# Engineering a nanobody against a DUF488 family protein

The target is a DUF488 family protein from Maribellus, or possibly one domain of it: MIAIRRAYEQKSPDEVFSVFFDRLWPRGLKKQEAQWDLWMKEVAPSVELRKWFNHEIPRWEEFKLLYTRELKQKPQTLQELKKLELQHNQLTLVYAAKDRNHNHALVIKALLDCL

The starting nanobody is: EVQLVESGGGLVQPGGSLRLSCAASGRTVSTSDVGWYRQAPGKGRELVAGIVNIGDEIGYADSVKGRFTISRDNAKNTLYLQMNSLRPEDTAVYYCAFYDDDASPVNIEDLHYWGQGTLVTVSS

Predicted starting complex, target first:
């Protein structure tokens, strides 16, 4: 099972293992406030793709395709995430973005759900 | 050399249908990430539909969902766009695109090989 939450949200009691996967540390969050088990920067969208998308909703459908292409070029990383889900029966993807409906965690979840 | 040749454009009344074709040479449609884009007069290029070769990942622009269908014929090495229920705002030049797997993108625009385009005009 794969769940999603923001880095600024309180950890759910049901959360077993969590991965933070933004390239940069969440602004304004202290290290003792971080509630995730692993930080995997290599999963984050490329700098170029992130800048191009710039949270512009009309670009969202193309962003999903382009980011999915970046992820498929990292099969070992995807396999690692799938292993963590199977080991713990649960994996929580943690992201910093404000927009809950147009963020990169949704793309990763969709891809892992079809593997 | 990669060549992409679009065809099937034309003048059609609102509510009509067209099927666009993109014949590819120098690259295999079935093993490539591919898409259709369009550019209306005075506007930038926008995604219409795309296929990424992992987990049957297909994306459609919100404006065309339920009306357009992207598909491939691997035997003919051809990409298609079936356009139904056409509207005047679908008027644009339509481009076939292949994504370059070896690109090191400084610019997202440099990720594609493009055809010359085919004009679709929806008018009564």
């Amino acid at each position: 099972m794969i769940a999603i939450r923001r880095a600024y949200e309180q950890k759910s009691p049901d959360e077993v293992f969590s991965v933070f996967f933004d390239r940069l540390w969440p602004r304004g969050l202290k290290k003792q406030e971080a509630q995730w088990d692993l930080w995997m920067k290599e999963v984050a969208p490329s700098v170029e793709l992130r800048k191009w998308f710039n949270h512009e909703i009309p670009r969202w459908e193309e962003f999903k395709l382009l980011y999915t292409r970046e992820l498929k070029q990292k099969p070992q990383t995807l396999q690692e995430l799938k292993k963590l889900e199977l080991q713990h029966n649960q994996l929580t993807l943690v992201y910093a973005a404000k927009d809950r409906n147009h963020n990169h965690a949704l793309v990763i979840k969709a891809l892992l759900d079809c593997l | 050399e990669v060549q992409l040749v679009e065809s099937g454009g034309g003048l059609v009344q609102p509510g009509g249908s067209l099927r666009l074709s993109c014949a590819a040479s120098g690259r295999t449609v079935s093993t490539s990430d591919v898409g259709w884009y369009r550019q209306a007069p005075g506007k930038g290029r926008e995604l219409v539909a795309g296929i990424v070769n992992i987990g049957d990942e297909i994306g459609y622009a919100d404006s065309v969902k339920g009306r357009f269908t992207i598909s491939r014929d691997n035997a003919k090495n051809t990409l298609y766009l079936q356009m139904n229920s056409l509207r005047p705002e679908d008027t644009a030049v339509y481009y076939c695109a292949f994504y370059d797997d070896d690109a090191s993108p400084v610019n997202i625009e440099d990720l594609h090989y493009w055809g010359q385009g085919t004009l679709v005009t929806v008018s009564s």

The site is largely helical, with hydrophobic target residues such as Trp52, Leu65 and Leu66 among the charged Glu61, Glu62, Arg69 and Lys72. All three nanobody CDR loops and part of its framework meet this surface. Nanobody residues are numbered sequentially along the chain.

The structures and effects that follow are model predictions, plausible but untested by experiment. Each step mutates the working design, the best nanobody so far, and is compared with it.

## Step 1: p.Asn53Thr

With p.Asn53Thr in CDR2, predicted binding is essentially unchanged. Asparagine only grazes target Lys72, whereas threonine hydrogen-bonds to it. However, binder Glu57 loses contact with target Thr68, possibly offsetting the gain. The mutation is set aside.

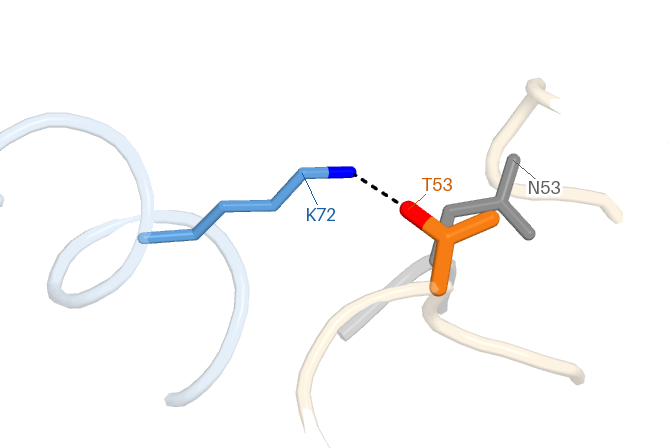
p.Asn53Thr beside target Lys72, with the old side chain gray, the new one orange and target residues blue. In every panel, a dashed line is a polar contact in that particular model; the description keeps to bonds found in a majority of the models.

## Step 2: p.Glu57Phe, p.Asp100Asn and p.Ala103Val

Together, p.Glu57Phe, p.Asp100Asn and p.Ala103Val are predicted to strengthen binding. In CDR2, glutamate rests against target Thr68 alone, while phenylalanine also covers Lys64 and Leu65, whose hydrocarbon portions suit an aromatic ring. In CDR3, position 100 still brushes target Arg69 and position 103 still has no lasting contact. Binder Lys65 now approaches the like-charged target Lys64. The ring is a plausible contributor, but its effect is not isolated. All three mutations enter the working design.

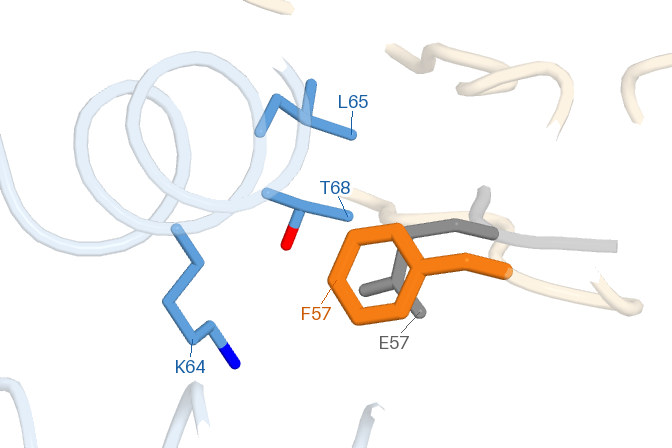
p.Glu57Phe with target Lys64, Leu65 and Thr68.

## Step 3: p.Gly50Pro, p.Val106Phe and p.Ile108Leu

Predicted affinity decreases sharply with p.Gly50Pro, p.Val106Phe and p.Ile108Leu, and no reliable complex emerges. Beforehand, binder Gly50 in CDR2 skims target Leu65; in CDR3, Val106 skims target Glu48 and Ile108 lies against Trp52 and Leu66. Proline's rigidity or the reshaped hydrophobic side chains could be responsible. None is kept.

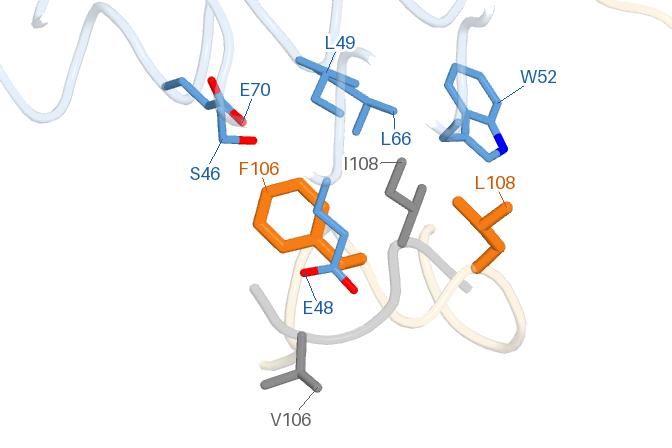
p.Ile108Leu and p.Val106Phe near target Glu48, Leu49, Trp52 and Leu66.

## Step 4: p.Tyr99Trp

The CDR3 mutation p.Tyr99Trp is expected to reduce affinity. Tyrosine contacts target Leu66 and Arg69, while tryptophan contacts Leu65 and Arg69, and framework Tyr37 stops packing against target Glu62. The larger ring may disturb the surrounding fit, and tyrosine stays.

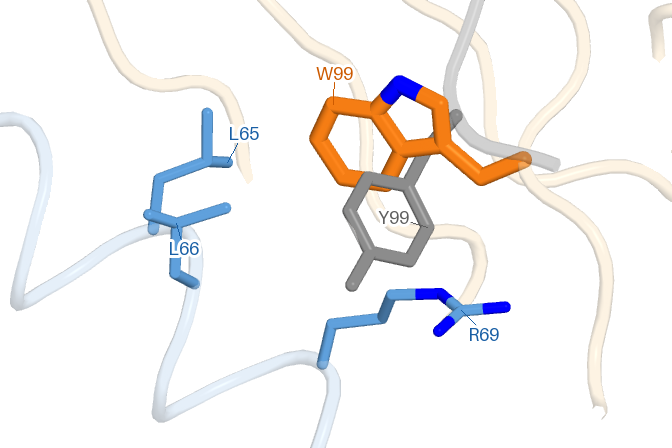
p.Tyr99Trp with target Leu65, Leu66 and Arg69.

## Step 5: p.Gly50Ser, p.Asp101Glu and p.Ile108Asn

Combining p.Gly50Ser, p.Asp101Glu and p.Ile108Asn is predicted to impair binding. Serine gains closer contact with target Leu65, and position 101 in CDR3 remains marginal to target Arg69 and Gln73. The polar Asn108 gives up isoleucine's hydrophobic contacts with target Trp52 and Leu66. Binder Val52 and Phe57 both leave target Leu65, with Phe57 also trading target Lys64 for Ala110, Leu111 and Cys114. Several causes are possible, and the set is dropped.

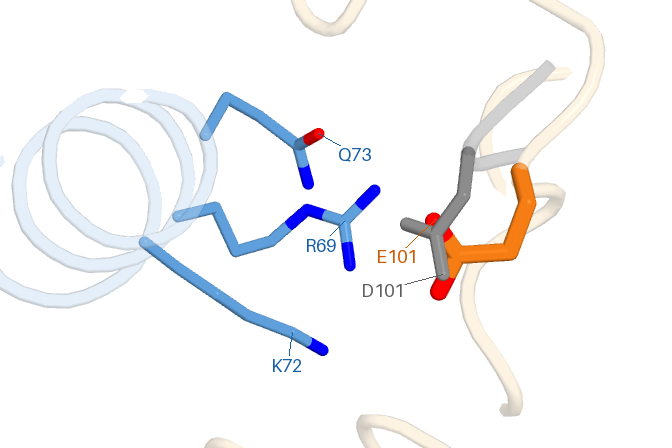
p.Asp101Glu near target Arg69, Lys72 and Gln73.

## Step 6: p.Val52Tyr

With p.Val52Tyr in CDR2, predicted binding is greatly reduced, and the model cannot place the nanobody with confidence. Valine nestles among target Leu65, Thr68 and Arg69, a space probably too tight for tyrosine. Valine remains.

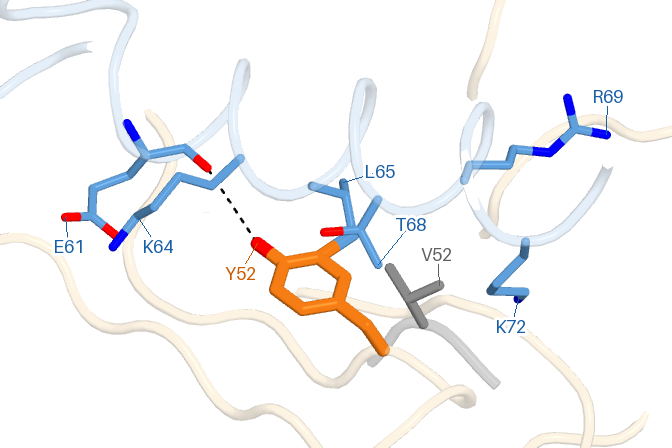
p.Val52Tyr with target residues including Leu65, Thr68 and Arg69.

## Step 7: p.Phe57Tyr, p.Tyr99Leu and p.Ile108Leu

The trio p.Phe57Tyr, p.Tyr99Leu and p.Ile108Leu is predicted to weaken binding. Position 57 loses target Lys64 and Leu65, keeping Thr68; position 99 loses Leu66, keeping Arg69. Position 108 leaves target Trp52 and only skims Glu62 and Leu66. Binder Tyr37 also loses its packing against target Glu62. These modest substitutions seem to loosen the fit collectively, and none is adopted.

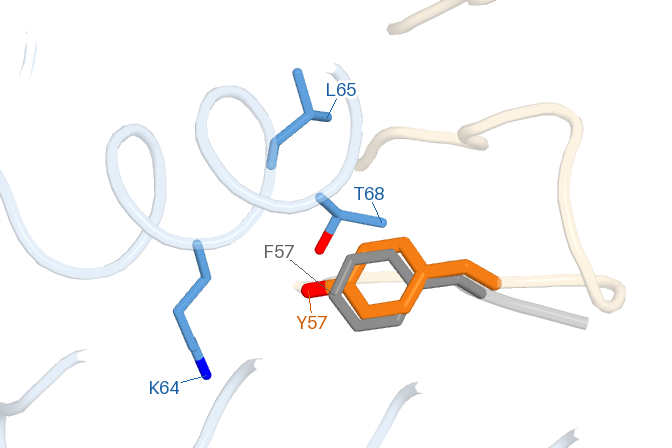
p.Phe57Tyr with target Lys64, Leu65 and Thr68.

## Step 8: p.Asn53Phe

Predicted affinity decreases steeply with p.Asn53Phe, leaving the binding mode uncertain. Asparagine sits just within reach of target Lys72, and a bulky nonpolar ring may be hard to accommodate there. The working design stands.

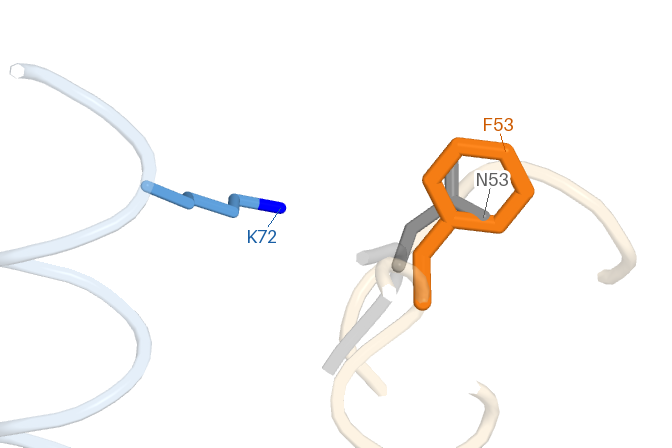
p.Asn53Phe beside target Lys72.

## Step 9: p.Asn53Thr

Introduced into the current working design, p.Asn53Thr is predicted to improve binding. As in step 1, a glancing contact with target Lys72 becomes a hydrogen bond, but this time no contact is lost elsewhere. Phenylalanine now occupies position 57, which may explain the difference, although positions 100 and 103 have also changed. Threonine is carried forward.

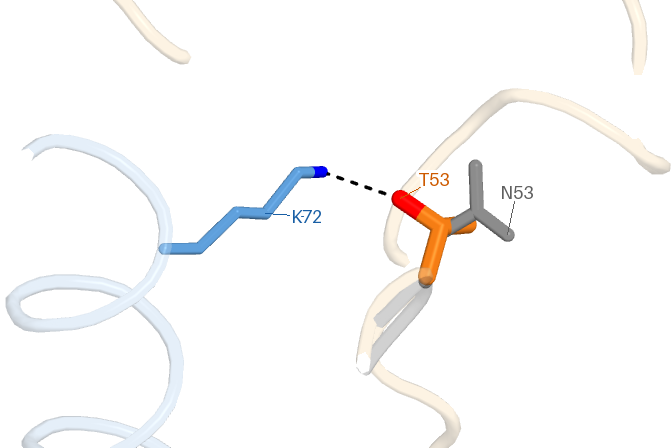
p.Asn53Thr next to target Lys72.

## Step 10: p.Tyr99Gly

The mutation p.Tyr99Gly is expected to reduce affinity severely, and yields no dependable complex. Tyrosine now lies against target Leu65 and Arg69; removing its side chain presumably leaves a gap there. The mutation is discarded.

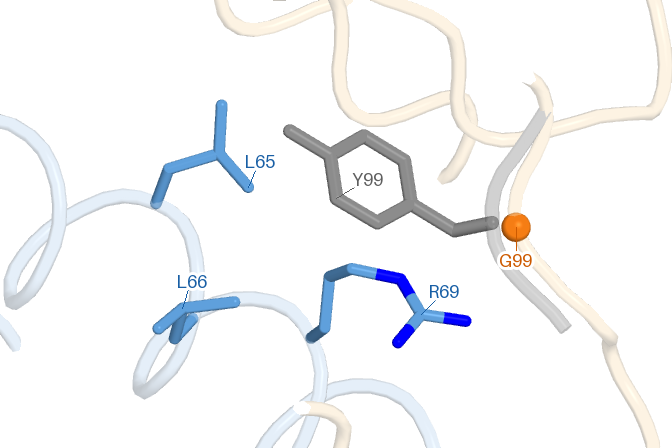
p.Tyr99Gly, overlaid on the earlier design's pose, with target Leu65, Leu66 and Arg69.

## Step 11: p.Gly50Glu, p.Tyr99Ser and p.Val106Arg

With p.Gly50Glu, p.Tyr99Ser and p.Val106Arg, predicted binding is strongly reduced and no clear docking arrangement remains. The set puts a charge beside target Leu65, removes the ring against Leu65 and Arg69, and replaces a valine now touching target Glu48, Leu49 and Trp52. Any of these could spoil hydrophobic packing, and none is retained.

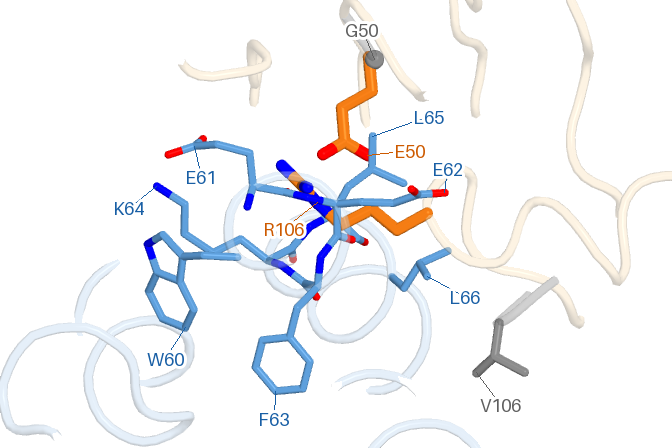
p.Val106Arg and p.Gly50Glu, overlaid on the earlier design's pose, near target Trp60 through Leu66.

## Step 12: p.Asp33Asn

In CDR1, p.Asp33Asn is predicted to weaken binding drastically, with no trustworthy placement of the nanobody. Aspartate forms salt bridges with target Arg69 and Lys72. Asparagine has a similar shape but no charge, which suggests that the charge is crucial. Aspartate stays.

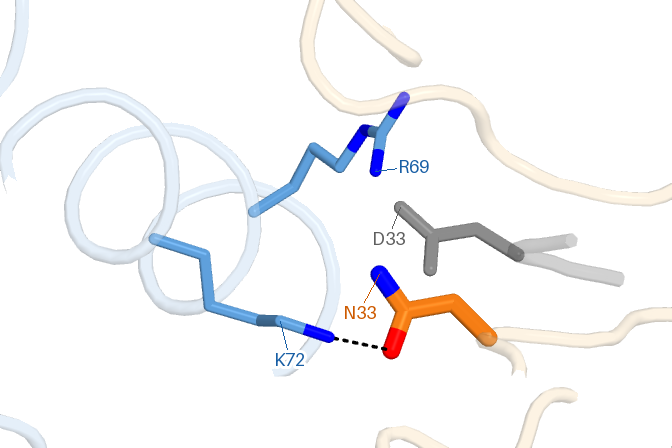
p.Asp33Asn with target Arg69 and Lys72.

## Step 13: p.Tyr99Phe

Predicted affinity decreases greatly with p.Tyr99Phe. Both rings lie against target Leu65 and Arg69, so the contacts do not explain the loss. The missing hydroxyl seems to matter, although it makes no identified hydrogen bond to the target. Tyrosine is kept.

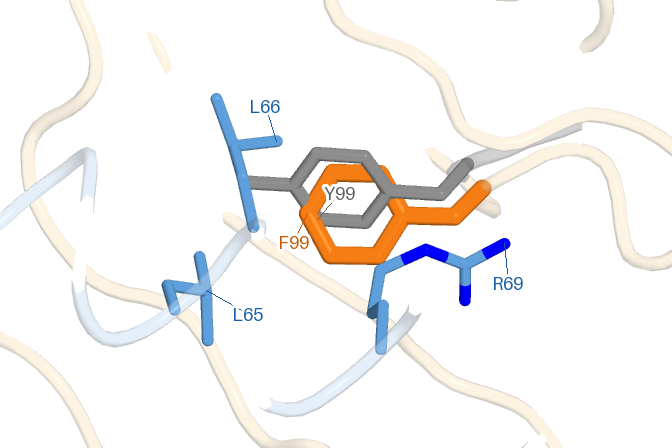
p.Tyr99Phe with target Leu65, Leu66 and Arg69.

## Step 14: p.Tyr99Ser, p.Asn100Ser and p.Pro105Lys

The CDR3 set p.Tyr99Ser, p.Asn100Ser and p.Pro105Lys is predicted to impair binding severely, leaving the complex ill-defined. It removes the tyrosine ring, alters a light contact with target Arg69, and replaces a rigid proline against target Leu66 with a flexible, charged residue. Their contributions cannot be separated, and all are dropped.

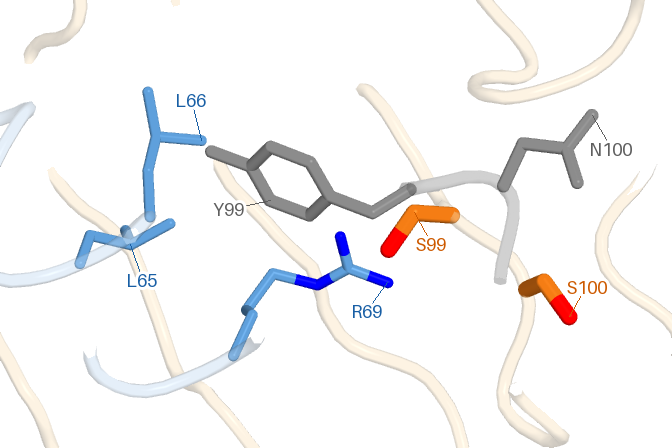
p.Tyr99Ser and p.Asn100Ser, overlaid on the earlier design's pose, with target Leu65, Leu66 and Arg69.

## Step 15: p.Gly50Arg, p.Tyr99Leu and p.Asp101Glu

Together, p.Gly50Arg, p.Tyr99Leu and p.Asp101Glu are expected to reduce affinity sharply, and give no credible binding mode. Arginine may crowd target Leu65, leucine lacks tyrosine's ring, and the longer glutamate could misalign the salt bridge that binder Asp101 now makes with target Arg69. The working design is unaltered.

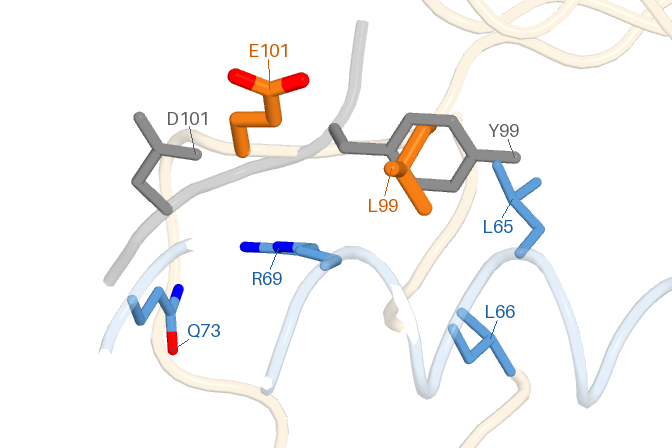
p.Tyr99Leu and p.Asp101Glu with target Leu65, Leu66, Arg69 and Gln73.

## Step 16: p.His112Ala

With p.His112Ala in CDR3, predicted binding is improved. Neither residue makes a lasting contact with the target, so any explanation, such as a change in loop shape, is speculative. Alanine joins the working design.

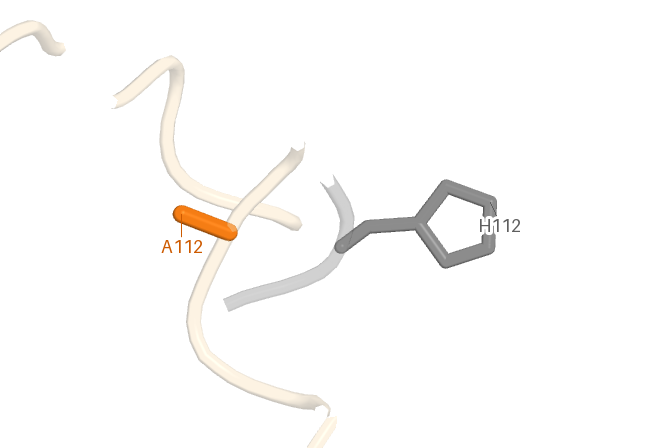
p.His112Ala, with no target residue close enough to be drawn.

## Step 17: p.Thr53Asp

After p.Thr53Asp, predicted binding is about the same. The hydrogen bond to target Lys72 fades to a slight contact, and binder Asp101 loses its salt bridge with target Arg69. A negative charge near this basic patch might compensate, but no new salt bridge appears. Threonine remains.

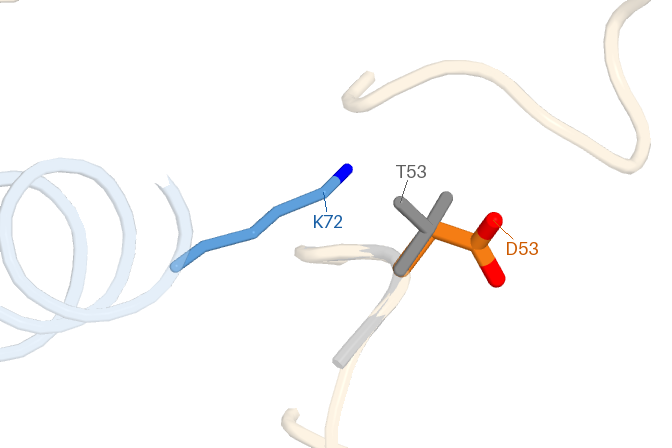
p.Thr53Asp beside target Lys72.

## Step 18: p.Gly50Asn

On its own, p.Gly50Asn is predicted to weaken binding greatly, and the nanobody's placement becomes unreliable. Glycine lies just beside target Leu65, where room is probably scarce: of the replacements tried, only the small serine gives a defined complex. Glycine is retained.

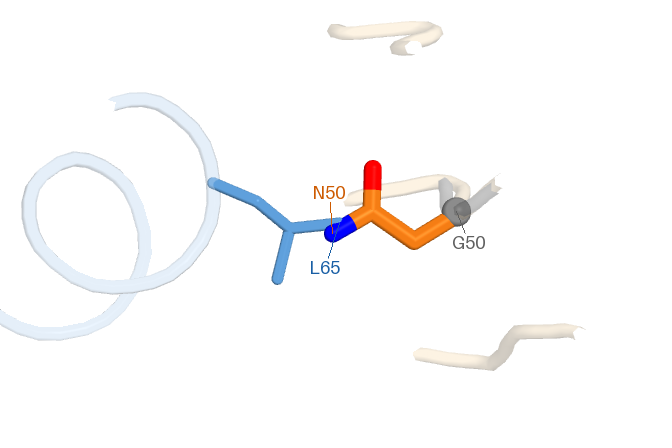
p.Gly50Asn, overlaid on the earlier design's pose, beside target Leu65.

## The resulting design

The best design overall comes from step 16 and carries p.Asn53Thr, p.Glu57Phe, p.Asp100Asn, p.Ala103Val and p.His112Ala. Its predicted binding is greatly improved over the start, although confidence in the modelled interface is only moderate.

Its sequence is: EVQLVESGGGLVQPGGSLRLSCAASGRTVSTSDVGWYRQAPGKGRELVAGIVTIGDFIGYADSVKGRFTISRDNAKNTLYLQMNSLRPEDTAVYYCAFYNDDVSPVNIEDLAYWGQGTLVTVSS

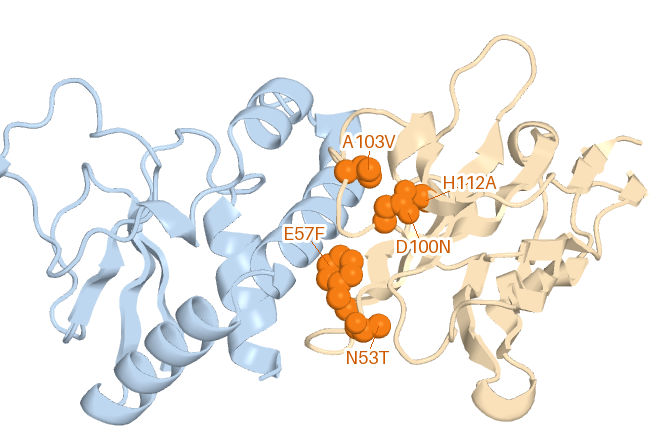
The final complex, with the target pale blue, the nanobody pale orange and side chains that differ from the start as orange spheres.

## What this target wants from a binder

At target Arg69 and Lys72, the predictions favor acidic and small polar partners. Binder Asp33 forms salt bridges with both, Asp101 pairs with Arg69, and the Asn100 backbone hydrogen-bonds to Arg69. Position 53 suits threonine and tolerates aspartate.

Around target Leu65 and Thr68, they favor closely fitted side chains: a compact valine at binder position 52, glycine at 50, and specifically tyrosine at 99. Phe57 covers this patch too, though it arrives with other mutations. Binder Pro105 and Val106 supply nonpolar contacts with target Leu66 and Trp52, respectively, while framework Tyr37 and Lys65 engage target Glu62 and Glu61. Away from the contacts, alanine is preferred to histidine at binder position 112.

The predictions argue against neutralizing binder Asp33, adding bulk at 50, 52 or 53, and replacing Tyr99, even with another aromatic residue.